Researcher: What makes this site on chorismate mutase from Alicyclobacillus sacchari hard for a nanobody?

Modeller: It mixes chemistries. A greasy stretch of helix wants nonpolar side chains, but a glutamate sits beside it, and a nearby loop carries several arginines. A binder has to cover the grease and still satisfy the charges. The structures here are computed, and every shift in binding is a prediction, not a measurement. Whether any of these designs really binds is unknown.

Researcher: These are the two starting chains.
Target: MSDPILETLRREIDRVDRELIACIARRLTLSAEIGARKQATSESVYQPQRAAAVQENYVRLGTALGLRGEFMQDVFRAIHAESCKIQRDRLNRL
Starting nanobody: QVKLEESGGGLVQAGGSLRLSCAASGRSFGLYEIGWFRQTPGKERELVAAIAPISGSAHYADSVKGRFTISRDNAKSTVYLQMNSLKPEDTAVYYCAARNVITGAEYWGPGTQVTVSS

The two are predicted to dock like this:
Amino acid sequence: MSDPILETLRREIDRVDRELIACIARRLTLSAEIGARKQATSESVYQPQRAAAVQENYVRLGTALGLRGEFMQDVFRAIHAESCKIQRDRLNRL
Amino acid sequence: QVKLEESGGGLVQAGGSLRLSCAASGRSFGLYEIGWFRQTPGKERELVAAIAPISGSAHYADSVKGRFTISRDNAKSTVYLQMNSLKPEDTAVYYCAARNVITGAEYWGPGTQVTVSS
């Protein structure tokens, strides 16, 4: 027998996950465009003070919502690693 | 993945204008830097104009600056190239190209002919 409450919760997770993935894609698109603009202006791509500030903000915002800070650090690291890879790989542009 | 289809090409007299359209079908149009390239027989394909996915910042080949304008309409998944003050040397097949800025994947349309007569 299916549980109608559980089925409803699974549909809600699927909806939330679509929104989450869309946000990640937009976040990475912004990172790519920022990297391209830095190249055009000869600004350094490597900005460790900026990265540290963004990580701190992830932890601050996440813990204000009741999330674990260590988890928010892991989320930031994953997004940051991908952002850096995208910016390094942009040697070929249109 | 994205599929691209150009339209708006044709024959025009020198000094005239044309507007090319590049319709994209598929997902995630907002991930793509979109550009127009052109090619004449026996020559390499050259960049004409490109437009960034979020800011809409554009860049142009020197040969078309001030005459051509690229724009995008994300709601319609379409990119335009407004070509003014056309010259016979603008005669070419014009290709729309899309680059997924996350993965680097490139997609190309089949091209549309633009012919500028004297």

Researcher: The first mutant is L31D plus S57K. In CDR1, L31 packs against the target's A25. In CDR2, S57 only brushes target R37. What happens?

Modeller: It is strongly disfavored by the calculation, so the parent sequence stays. The model settles on no reliable pose, so new contacts can't be read. Aspartate probably gives up the nonpolar contact that leucine makes with alanine, though S57K may share the blame.

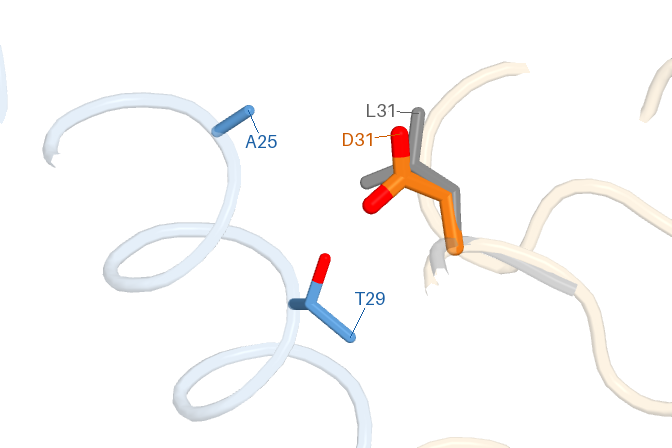
L31D laid onto the earlier design's pose, with the old side chain in gray, the new one in orange and target residues A25 and T29 in blue. Here and below, any dashes link polar atoms that lie close in one sampled model; the discussion ignores those that don't recur across predictions.

Researcher: Next, G104N plus E106R, both in CDR3. G104 has no steady contact, and E106 just grazes target L94.

Modeller: This mutant is superior by the score, and both swaps carry forward. N104 now hydrogen-bonds to target D89 and to the backbone of L91, and it packs on L91. R106 hydrogen-bonds to the backbones of L91 and R93. The likely gain is polar side chains reaching partners that glycine and glutamate leave unused.

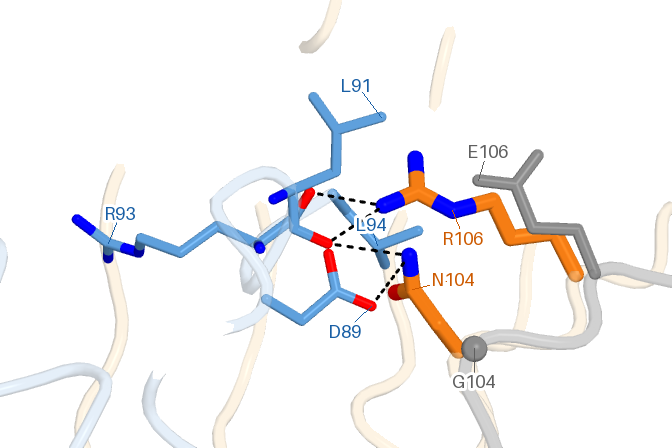
G104N and E106R beside target residues D89, L91, R93 and L94.

Researcher: Now G30Y with I54F. G30, in CDR1, lightly touches target T29. I54, in CDR2, packs on T29 and L30, while its backbone hydrogen-bonds to target E33.

Modeller: Inferior by the score, so neither swap is kept. Y30 gains packing on target A25 and R26, and F54 keeps L30 and the backbone hydrogen bond but loses T29. Phenylalanine's bulk may suit this spot less well than isoleucine, but the pair can't be separated.

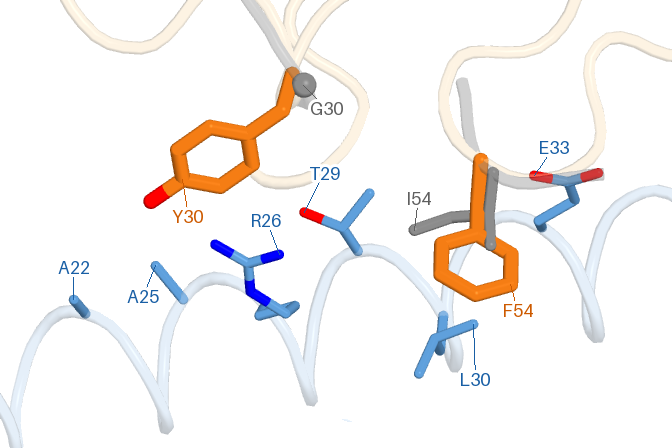
G30Y and I54F near target residues A22, A25, R26, T29, L30 and E33.

Researcher: What about S57I plus R106K? S57 still only brushes target R37, and R106 holds the backbones of L91 and R93.

Modeller: The calculation neither favors nor disfavors it; the score hardly moves, and the parent sequence stays. I57 finds no steady contact, and K106 merely grazes target R93. Some packing also goes elsewhere, from nanobody E33 to R93 and from L47 and A50 to L94. Lysine keeps the positive charge, which may be part of why the lost hydrogen bonds cost so little.

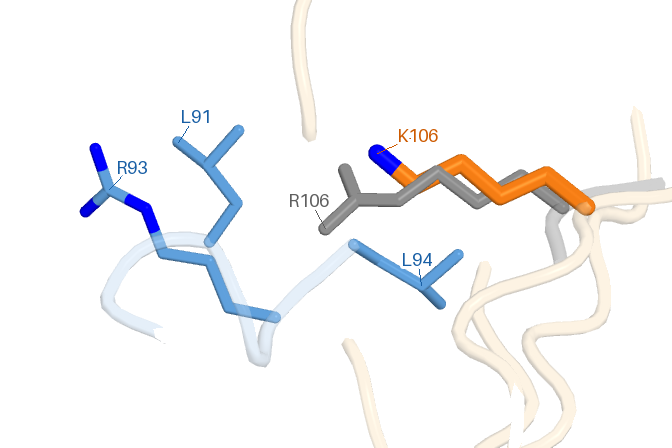
R106K beside target residues L91, R93 and L94.

Researcher: Then S55I with R99G. In CDR2, S55 hydrogen-bonds to target E33 through both its backbone and its side chain. In CDR3, R99 hydrogen-bonds to the backbone of N92 and packs on N92, R93 and L94.

Modeller: By the score it is far inferior, and both swaps are dropped. No dependable pose emerges. Isoleucine and glycine both lack a polar side chain, so the side-chain hydrogen bonds at both positions are probably lost together.

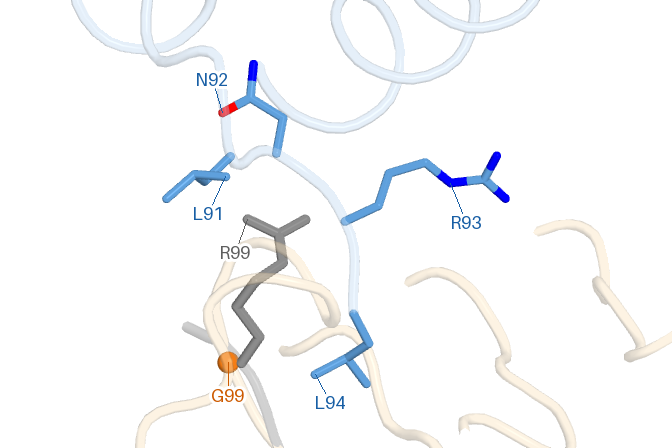
R99G laid onto the earlier design's pose, with target residues L91, N92, R93 and L94.

Researcher: Three swaps at once: E33R, I54T and G56A. Nanobody E33, in CDR1, packs on target R93 and L94 and hydrogen-bonds to the backbone of L94. I54 keeps its contacts with T29, L30 and target E33. G56, in CDR2, barely reaches target E33.

Modeller: Disfavored by the calculation, so the parent sequence holds. The modelled pose is too uncertain to interpret. One plausible cause is charge: R33 would put a positive group where an acid now sits against target R93. Nothing isolates it from the other two swaps.

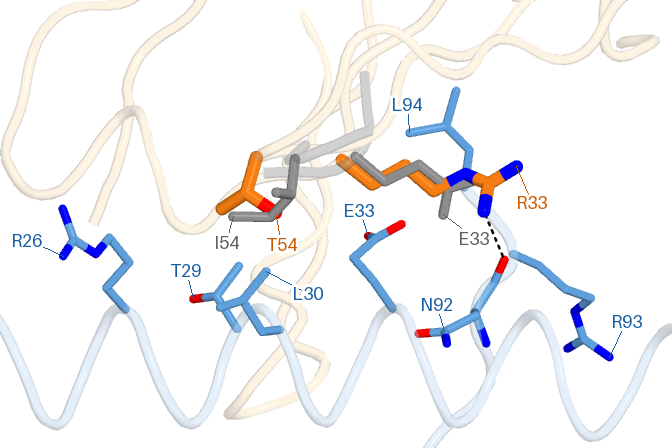
E33R and I54T near target residues R26, T29, L30, E33, N92, R93 and L94.

Researcher: Next is S55G plus I102V. S55 is still doubly hydrogen-bonded to target E33, and I102, in CDR3, packs on A25, L28 and I86.

Modeller: That mutant falls well below the parent sequence; it is clearly inferior by the score and goes no further. Again the pose is unreliable. Glycine has no hydroxyl to offer target E33, which may matter, while valine is simply a smaller greasy group. Their shares can't be told apart.

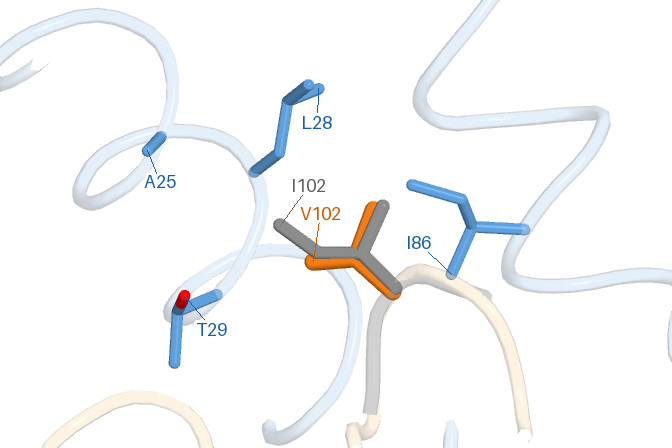
I102V laid onto the earlier design's pose, with target residues A25, L28, T29 and I86.

Researcher: Does G30Y do any different beside P53S? G30 grazes target T29, and P53, in CDR2, packs on it.

Modeller: The calculation disfavors this pairing too, and neither swap is adopted. Y30 again packs on target A25 and R26, but L31 lets go of A25. S53 touches T29 and target E33 only lightly. Serine is smaller and more polar than proline, which probably weakens the packing on T29.

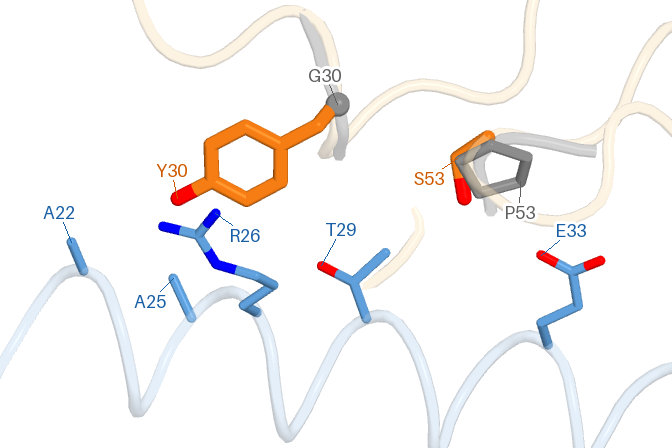
G30Y and P53S near target residues A22, A25, R26, T29 and E33.

Researcher: Now A97Y plus R99D, both in CDR3. A97 lightly touches target L94, and R99 has its hydrogen bond to N92 and its packing on N92, R93 and L94.

Modeller: Inferior by the score, so the parent sequence remains. D99 does form salt bridges with target R90 and R93, and nanobody E33 makes one with R90 but gives up its contacts with R93 and L94. I54 and V101 gain packing on R26 and R90. Y97 holds nothing steadily. Aspartate is shorter than arginine, so the new charge pairs may not repay the lost reach.

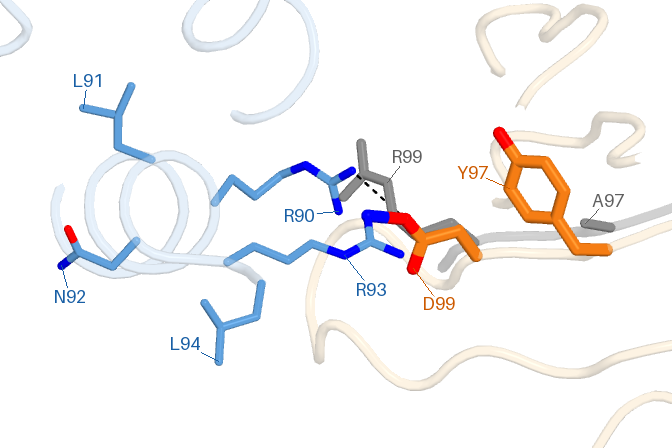
A97Y and R99D beside target residues R90, L91, N92, R93 and L94.

Researcher: Then I34M, in CDR1, with N100L, in CDR3. I34 barely meets target L94, and N100 has no steady contact.

Modeller: This one is favored by the calculation, and both swaps enter the parent sequence. Yet M34 still only grazes L94, and L100 touches nothing steadily. Elsewhere, L31 and I54 gain packing on target R26, and R106 gains a hydrogen bond to the backbone of N92, while P53, R99 and V101 each lose a contact. The contacts don't explain the gain.

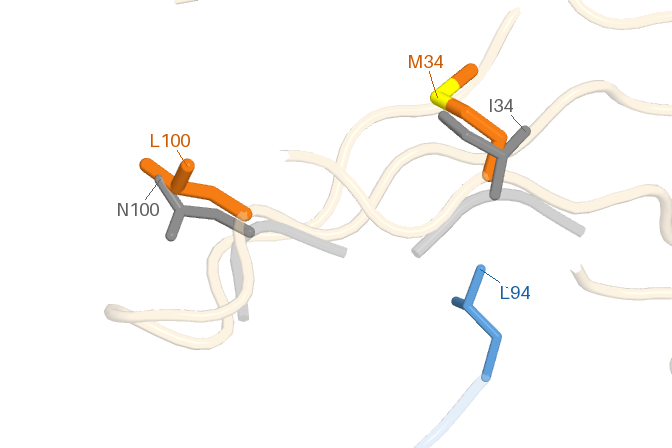
I34M and N100L, with target residue L94.

Researcher: What of I54L, S55R and T103D together? I54 now packs on target R26, T29, L30 and E33, with its backbone hydrogen bond intact. S55 keeps both hydrogen bonds to target E33, and T103, in CDR3, has no steady contact.

Modeller: Strongly disfavored by the calculation; all three swaps are left out. There is no trustworthy pose to read. Arginine's charge ought to suit target E33, so its much greater size is the likelier problem at position 55, if that swap is to blame.

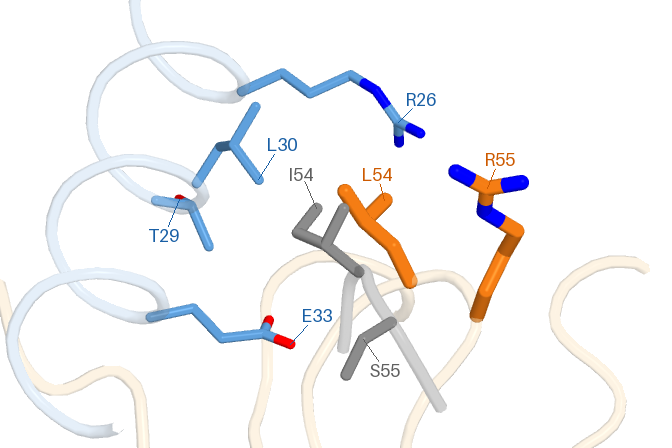
I54L and S55R laid onto the earlier design's pose, with target residues R26, T29, L30 and E33.

Researcher: Another triple: P53E, S57L and V101F. P53 lightly touches target T29 and E33, S57 brushes R37, and V101, in CDR3, packs on T29.

Modeller: Far inferior by the score, so the parent sequence is unchanged. The pose can't be trusted here either. E53 would bring a negative charge close to target E33, a likely source of repulsion, though the other swaps may contribute.

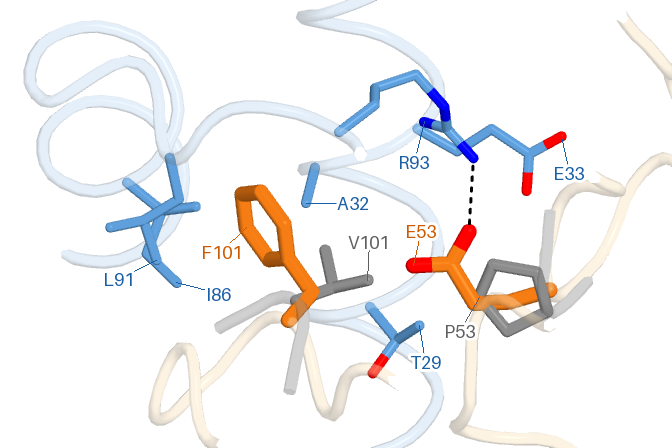
P53E and V101F near target residues T29, A32, E33, I86, L91 and R93.

Researcher: And S57I, I102L and A105E? S57 only brushes R37, I102 packs on target L28, T29 and I86, and A105, in CDR3, has no steady contact.

Modeller: Superior by the score, and all three swaps become part of the parent sequence. L102 keeps only L28, while I57 and E105 touch nothing steadily. P53 gains packing on target E33 and R99 on R93, but R106 loses its hydrogen bond to N92. Those contacts don't clearly account for the improvement.

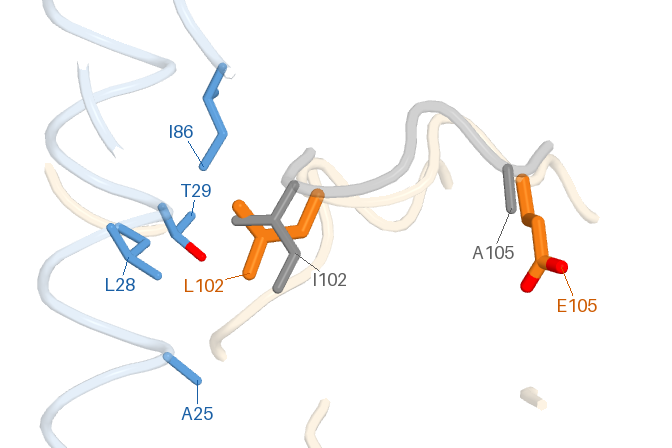
I102L and A105E near target residues A25, L28, T29 and I86.

Researcher: Next, S55D with A97V and T103N. S55 has its two hydrogen bonds to target E33, A97 packs on L94, and T103 grazes R90.

Modeller: The calculation disfavors it, and none of the swaps is kept. D55 retains the backbone hydrogen bond but places like charge near target E33, probably a penalty. V97 still packs on L94, and N103 has no steady contact. L102 gains A25 and R106 gains L94, while A52 loses target E33 and R106 loses its hydrogen bond to R93.

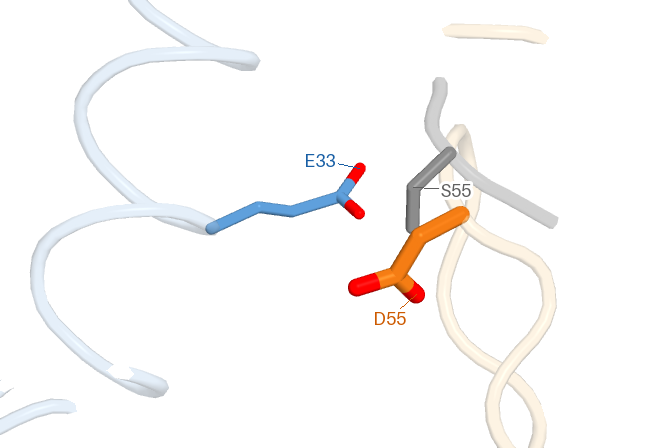
S55D beside target residue E33.

Researcher: R99D returns, now with P53N. R99 hydrogen-bonds to the backbone of N92 and packs on R93 and L94; P53 packs on target E33.

Modeller: Much inferior by the score, so both are rejected. This time the pose is unreliable, and no salt bridge can be claimed. Losing arginine's long side chain is again a reasonable suspect, with P53N as a possible accomplice.

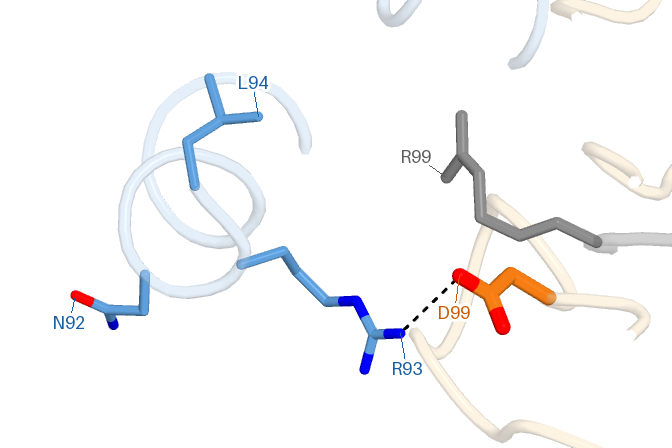
R99D beside target residues N92, R93 and L94.

Researcher: Finally for CDR3, L102F, joined by A52V in CDR2. L102 packs on target L28, and A52 packs on target E33.

Modeller: Heavily disfavored by the calculation, and the parent sequence stands. Oddly, F102 packs on A25, L28 and I86, and its backbone hydrogen-bonds to R90. V52 keeps its contact. Elsewhere P53 loses target E33 and A97 loses L94. More contact at one residue doesn't mean a better score, and the contacts leave this drop unexplained.

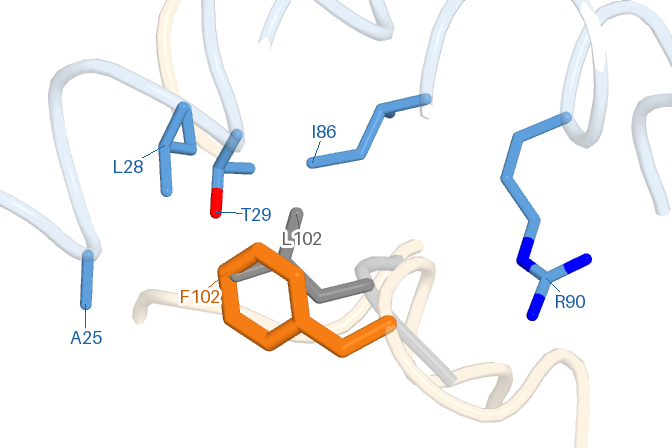
L102F near target residues A25, L28, T29, I86 and R90.

Researcher: So which design is best overall?

Modeller: The one carrying I34M, S57I, N100L, I102L, G104N, A105E and E106R. It is far superior to the start by the score, with moderate confidence in its modelled interface.
Best design: QVKLEESGGGLVQAGGSLRLSCAASGRSFGLYEMGWFRQTPGKERELVAAIAPISGIAHYADSVKGRFTISRDNAKSTVYLQMNSLKPEDTAVYYCAARLVLTNERYWGPGTQVTVSS

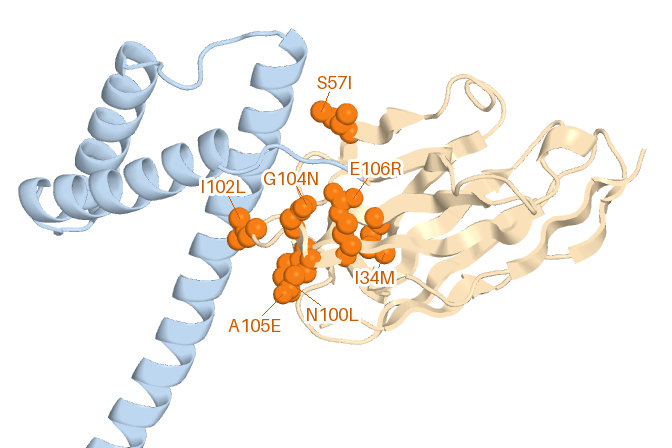
The whole final complex, with the target in pale blue, the nanobody in pale orange and the side chains that differ from the start as orange spheres.

Researcher: What does this target want from a binder?

Modeller: The predictions favor a greasy patch framed by polar anchors. Against the helix, they favor leucine at 31 and medium-sized aliphatic groups at 54, 101 and 102. Leucine at 102 arrives in a favored trio, while valine and phenylalanine there appear only in disfavored mutants. At 54, phenylalanine, threonine and leucine all fare worse, always in company.

Beside target E33, the small serine at 55 looks valuable: isoleucine, glycine, arginine and aspartate all come with losses, though never alone. Proline at 53 follows the same pattern against serine, glutamate and asparagine. Extra negative charge here is best avoided.

Toward the arginine-rich loop, an acid at nanobody position 33 and a long arginine at 99 are favored. Glycine or aspartate at 99 does worse, even when aspartate forms salt bridges. Asparagine at 104 and arginine at 106 help as a pair; lysine at 106 scores about the same, so the exact hydrogen bonds there may not be essential.

Tyrosine at 30 is one to avoid, with two disfavored mutants, neither isolating it. And the gains that include 34, 57, 100 and 105 come without steady contacts from those residues, so they teach no clear contact rule.